Nanobody substitutions against a DUF1798 family protein

The target is a DUF1798 family protein from Bacillaceae: MDNHKQLRFLSLTKELRKLTKKMYDFVDIEMTKERYEERFFTEFKPFADEVHYKASEWKELAMEWVDYESPKYIYTMQITNLFDNITGMAITVCQPRARKKNVIETIKSIEYILQTIESQMHVSIEGAGTTCDRS

The starting nanobody, numbered sequentially like the target: EVQLVESGGGLVQPGGSLRLSCAASGFTISDYSMAWFRQAPGKEREFVAESYSPNLIFYGASVVGRFTMSRDDSKNTVYLQMNSLRAEDTAVYYCAARPRLIGLTKYDYWGQGTLVTVSS

All structures and changes in binding described here come from prediction, not from measurement.

Round 1 changes the binder's Arg100 to Leu and Gly103 to Phe, both in CDR3, and the variant underperforms the starting design by far in silico. Arg100 originally rests against target His52, while Gly103 grazes target Tyr53. The variant has no reliable pose, so lost charge and added bulk are both possible causes.

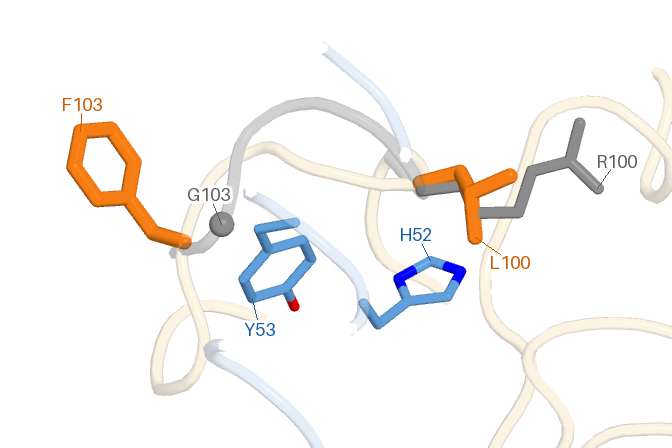
Arg100 to Leu and Gly103 to Phe near target His52 and Tyr53, with old side chains gray, new ones orange and target residues blue. Here and below, any dashes link polar atoms that lie close in one sampled model; the description keeps to bonds found in a majority of the models.

Round 2 combines Phe58 to Ile in CDR2 with Leu101 to Arg in CDR3, and it outperforms the start in silico, becoming the incumbent. Phe58 spreads across a largely hydrophobic target patch that includes Tyr36, Phe40, Phe44, Lys45 and Ile91; isoleucine keeps only Phe40, Lys45 and Ile91. Position 101 gives up packing on target Ser56 and just brushes Tyr53. Fewer contacts hardly explain a gain, though the compact isoleucine may fit more comfortably.

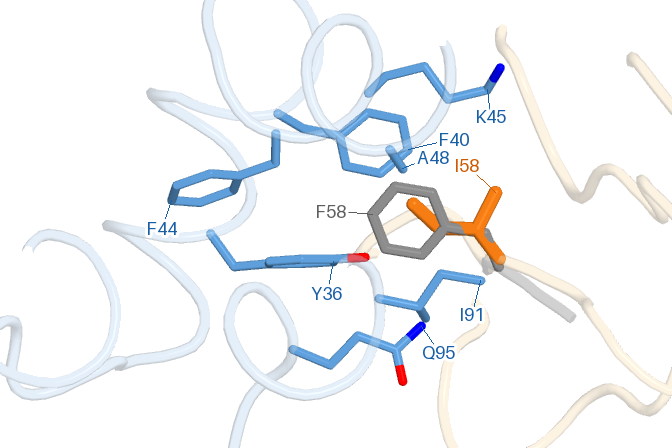
Phe58 to Ile among target Tyr36, Phe40, Phe44, Lys45 and Ile91.

In round 3, Ile58 to Phe and Arg100 to Leu together underperform the incumbent in silico. The ring recovers its broad footprint, and Leu100 lies on target His52 as arginine did. Either substitution could be responsible, but touching more of the target evidently need not improve the prediction.

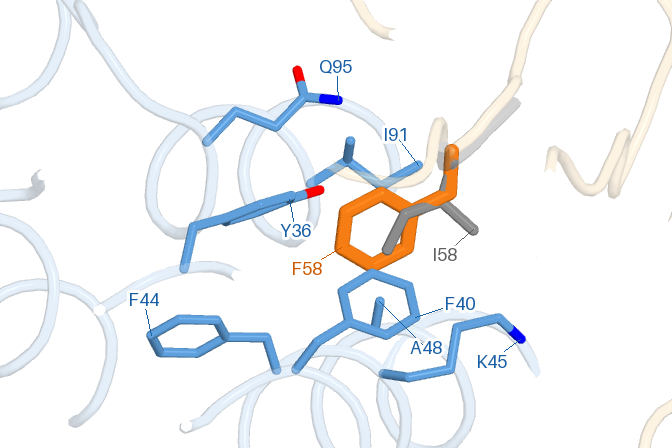
Ile58 to Phe beside target Tyr36, Phe40, Lys45 and Ile91.

Round 4 brings Glu50 to Arg in CDR2 and Tyr107 to His in CDR3, and the pair underperforms heavily in silico. The binder's Glu50 forms a salt bridge with target Lys45, despite lying near the like-charged Asp49, whereas Tyr107 only skims that lysine. No dependable pose emerges. Placing a positive charge against Lys45 is the likelier problem, although it is not tested alone.

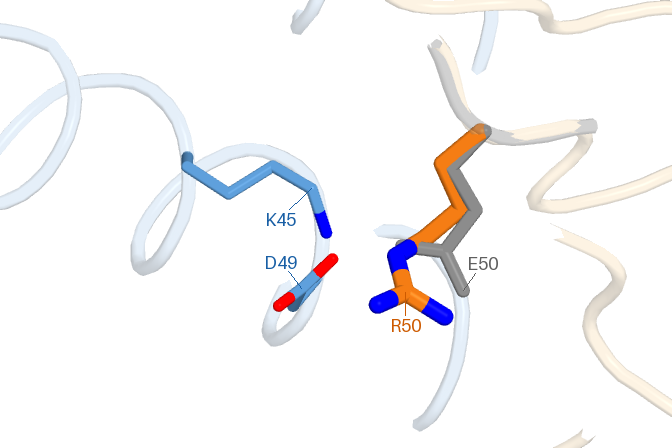
Glu50 to Arg beside target Lys45 and Asp49.

Round 5 makes two conservative CDR2 substitutions, Tyr52 to Phe and Ile57 to Leu. In silico the variant greatly underperforms, and its placement becomes uncertain. Tyr52 hydrogen-bonds to target Lys45 and Asp49 while packing against Asp49, His52 and Ile91; Ile57 sits at the margin, near target Ile91 and Gln95. Phenylalanine keeps the ring but lacks the hydroxyl, which suggests that the hydrogen bonds matter, though Leu57 may contribute.

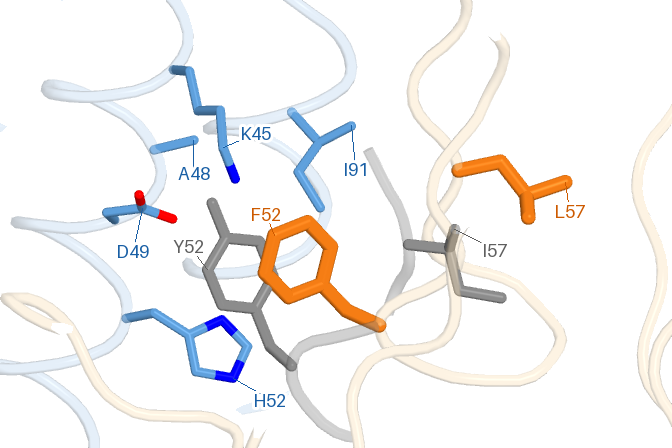
Tyr52 to Phe and Ile57 to Leu, with target Lys45, Asp49, His52 and Ile91.

With Ile102 to Ser and Thr105 to Pro, both in CDR3, round 6 outperforms the incumbent in silico and replaces it. Ile102's packing on target Tyr53 dwindles to a light touch with serine, and position 105 makes no lasting contact as either residue. Meanwhile the binder's Arg101 settles against target Ser56 and Glu57. The pair may reshape or stiffen the loop, bringing the arginine toward an acidic surface.

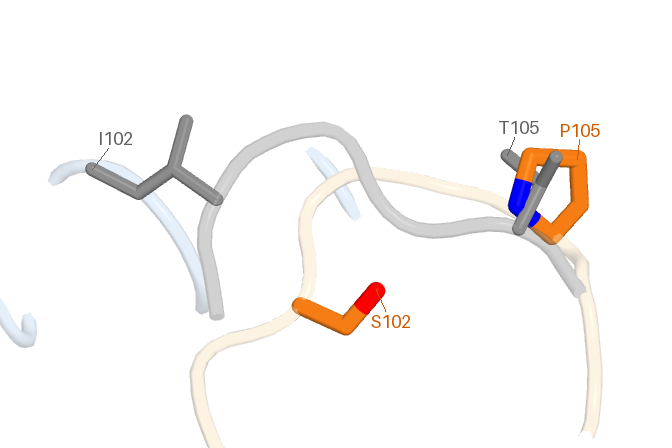
Ile102 to Ser and Thr105 to Pro, with no target residue close enough to be drawn.

Round 7 tries Tyr52 to Met with Tyr107 to Arg, which underperforms by a wide margin in silico. There is no trustworthy pose to inspect. Methionine is hydrophobic but cannot reproduce tyrosine's hydrogen bonds to target Lys45 and Asp49, and Arg107 could add repulsion near the same lysine.

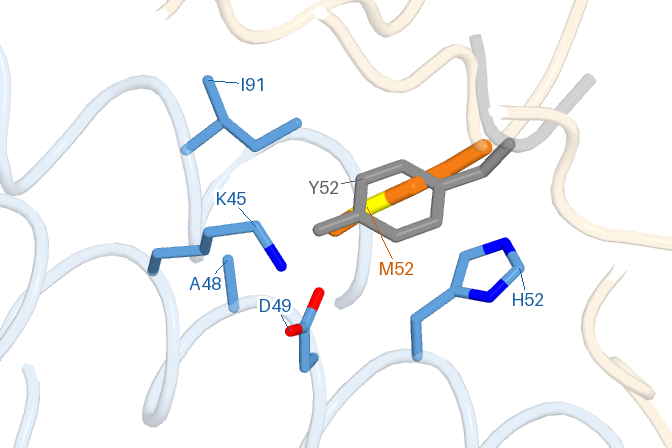
Tyr52 to Met near target Lys45, Asp49, His52 and Ile91.

Round 8 is a single CDR2 substitution, Leu56 to Ser, and it outperforms in silico to become the new incumbent. Leucine packs against target Thr87 and Ile91, whereas serine only grazes these and Gly88. The gain belongs to this substitution, but the contacts do not explain it. Perhaps a small polar residue crowds this helix less, or better tolerates exposure to water.

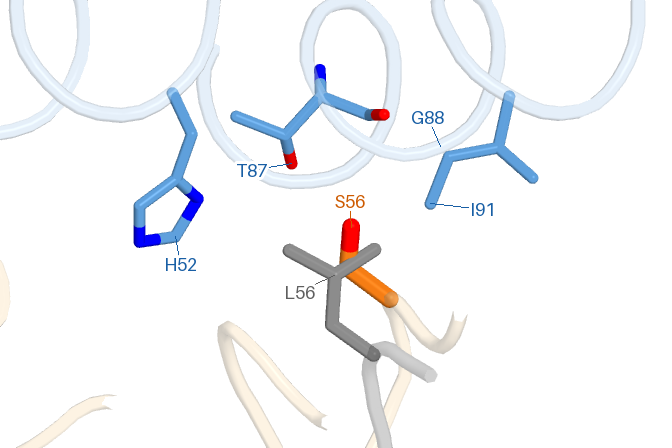
Leu56 to Ser beside target Thr87, Gly88 and Ile91.

Glu50 to Asp and Tyr52 to Ser, in round 9, underperform severely in silico. In the incumbent both binder positions engage target Lys45, and the Tyr52 ring now also rests on Ala48. The variant cannot be placed with confidence. Aspartate retains the charge and serine a hydroxyl, but both are shorter and may fail to reach their partners; serine also forfeits the ring.

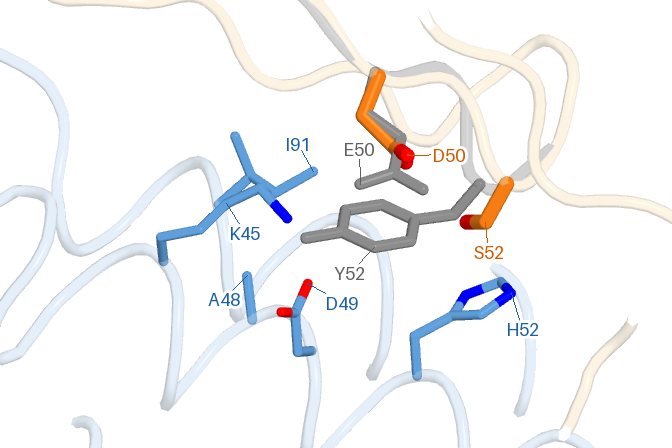
Glu50 to Asp and Tyr52 to Ser, with target Lys45, Ala48, Asp49 and His52.

Round 10 pairs Ser56 to Leu with Gly103 to Phe, and in silico it underperforms the incumbent by a long way. Leu56 again packs on target Thr87 and Ile91, Phe103 lies against the target's Glu50 and Tyr53, and the binder's Arg100 gains a backbone hydrogen bond with target His52. These added contacts do not account for the loss. Round 8 suggests that leucine costs something, and Phe103 may distort a loop that relies on glycine's flexibility.

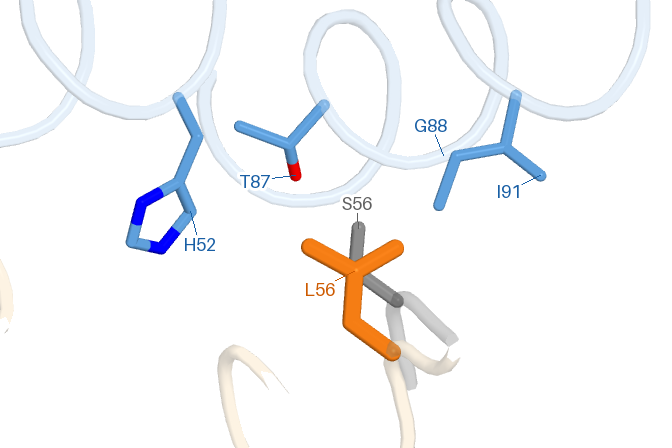
Ser56 to Leu beside target Thr87, Gly88 and Ile91.

For round 11 the substitutions are Ile58 to Glu and, in CDR3, Arg98 to Trp. The variant underperforms sharply in silico and lacks a credible pose. Glutamate would put a charge where isoleucine covers target Phe40 and Ile91, and tryptophan cannot form Arg98's salt bridge with target Asp49. Removing the like-charge pairing of Arg98 with target Lys45 apparently does not compensate.

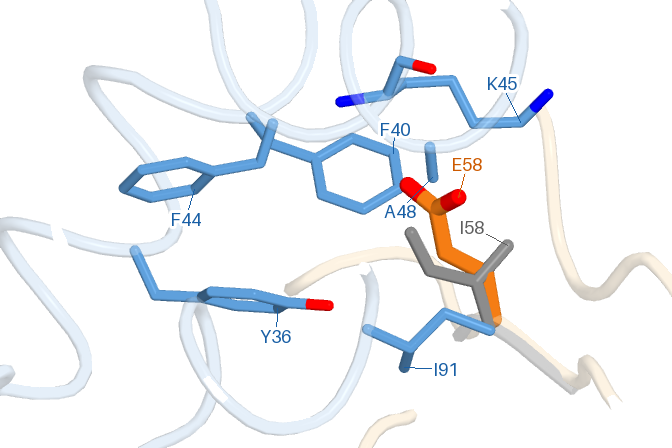
Ile58 to Glu among target Tyr36, Phe40, Lys45 and Ile91.

Round 12, Tyr52 to Asp with Arg98 to Phe, strongly underperforms in silico. Both original binder residues have polar links to target Asp49. The variant removes them and would set a carboxylate beside that acid, a plausible but unisolated reason why no settled pose is found.

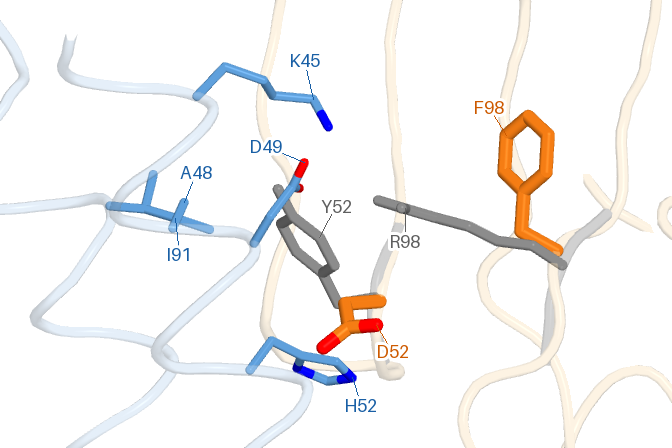
Tyr52 to Asp and Arg98 to Phe near target Lys45, Asp49 and His52.

In round 13, Ile58 to Arg alone is enough to underperform drastically in silico. A long cationic side chain replaces one that packs on target Phe40, Lys45 and Ile91, and the pose becomes unreliable. The likely reading is that this patch wants a nonpolar partner, with Lys45 further discouraging positive charge.

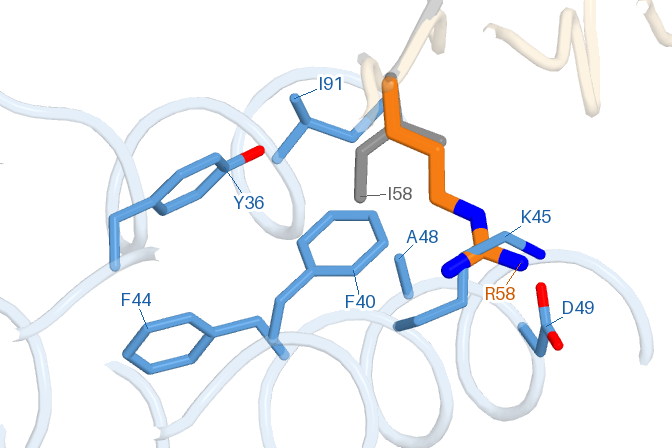
Ile58 to Arg among target Phe40, Lys45, Asp49 and Ile91.

Round 14 changes only Tyr52 to Pro, and the design underperforms by far in silico, with no convincing pose. Proline offers neither the hydroxyl for target Lys45 and Asp49 nor the aromatic ring for His52 and Ile91. It may also disturb the CDR2 backbone, so the loss need not reflect contacts alone.

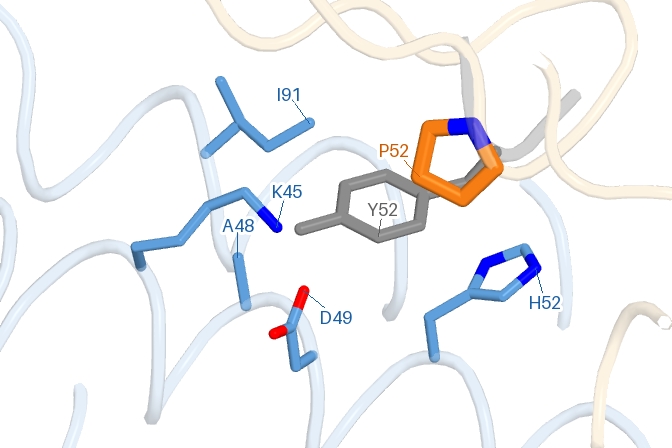
Tyr52 to Pro near target Lys45, Asp49, His52 and Ile91.

Round 15 introduces Ile57 to Asn and Ile58 to Asn. This pair greatly underperforms in silico and leaves the pose undefined. Ile57 is peripheral, so the stronger suspect is a polar amide at 58 facing target Phe40 and Ile91, in keeping with the results for glutamate and arginine.

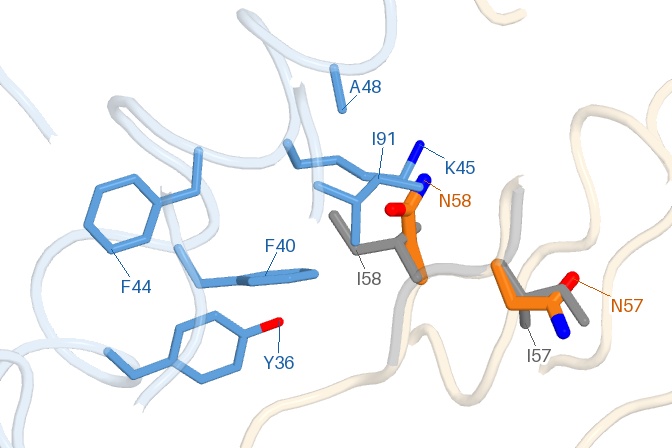
Ile57 to Asn and Ile58 to Asn, with target Tyr36, Phe40, Lys45 and Ile91.

The best design is the round 8 incumbent, which carries Leu56 to Ser, Phe58 to Ile, Leu101 to Arg, Ile102 to Ser and Thr105 to Pro. It far outperforms the start in silico, with a confidently predicted interface: EVQLVESGGGLVQPGGSLRLSCAASGFTISDYSMAWFRQAPGKEREFVAESYSPNSIIYGASVVGRFTMSRDDSKNTVYLQMNSLRAEDTAVYYCAARPRRSGLPKYDYWGQGTLVTVSS

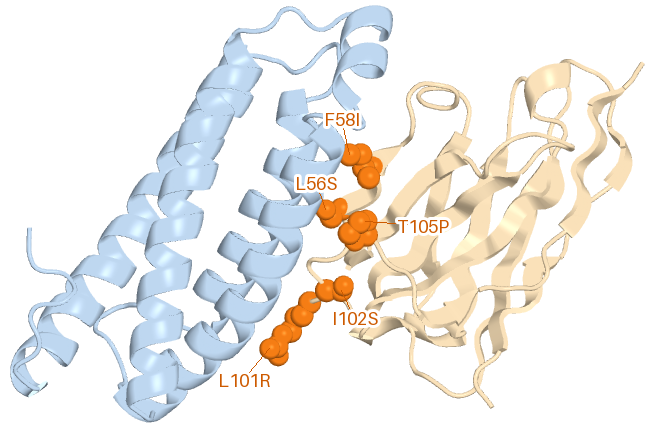
The whole final complex, with the target pale blue, the binder pale orange and side chains that differ from the start as orange spheres.

The predictions favor a binder that meets target Lys45 and Asp49 with complementary groups of sufficient reach: Glu50 for the lysine, Arg98 for the aspartate and Tyr52 hydrogen-bonding to both. Beside this polar center, they favor a compact hydrophobic residue such as Ile58 on target Phe40 and Ile91. Further support comes from binder positions that were never varied: Phe47 on target Phe40 and Phe41, Ala61 and Val64 on target Tyr36, and Tyr59 in a backbone hydrogen bond with that tyrosine.

At the edges, the predictions favor a small serine at binder position 56 and a CDR3 with Ser102 and Pro105, in which Arg101 packs on target Glu57 and forms a salt bridge with Glu60. They argue against replacing Tyr52 or putting charged or polar residues at 58. Less certainly, since these substitutions came only in pairs, they discourage altering the binder's Glu50 or Arg98, or adding bulk at Gly103.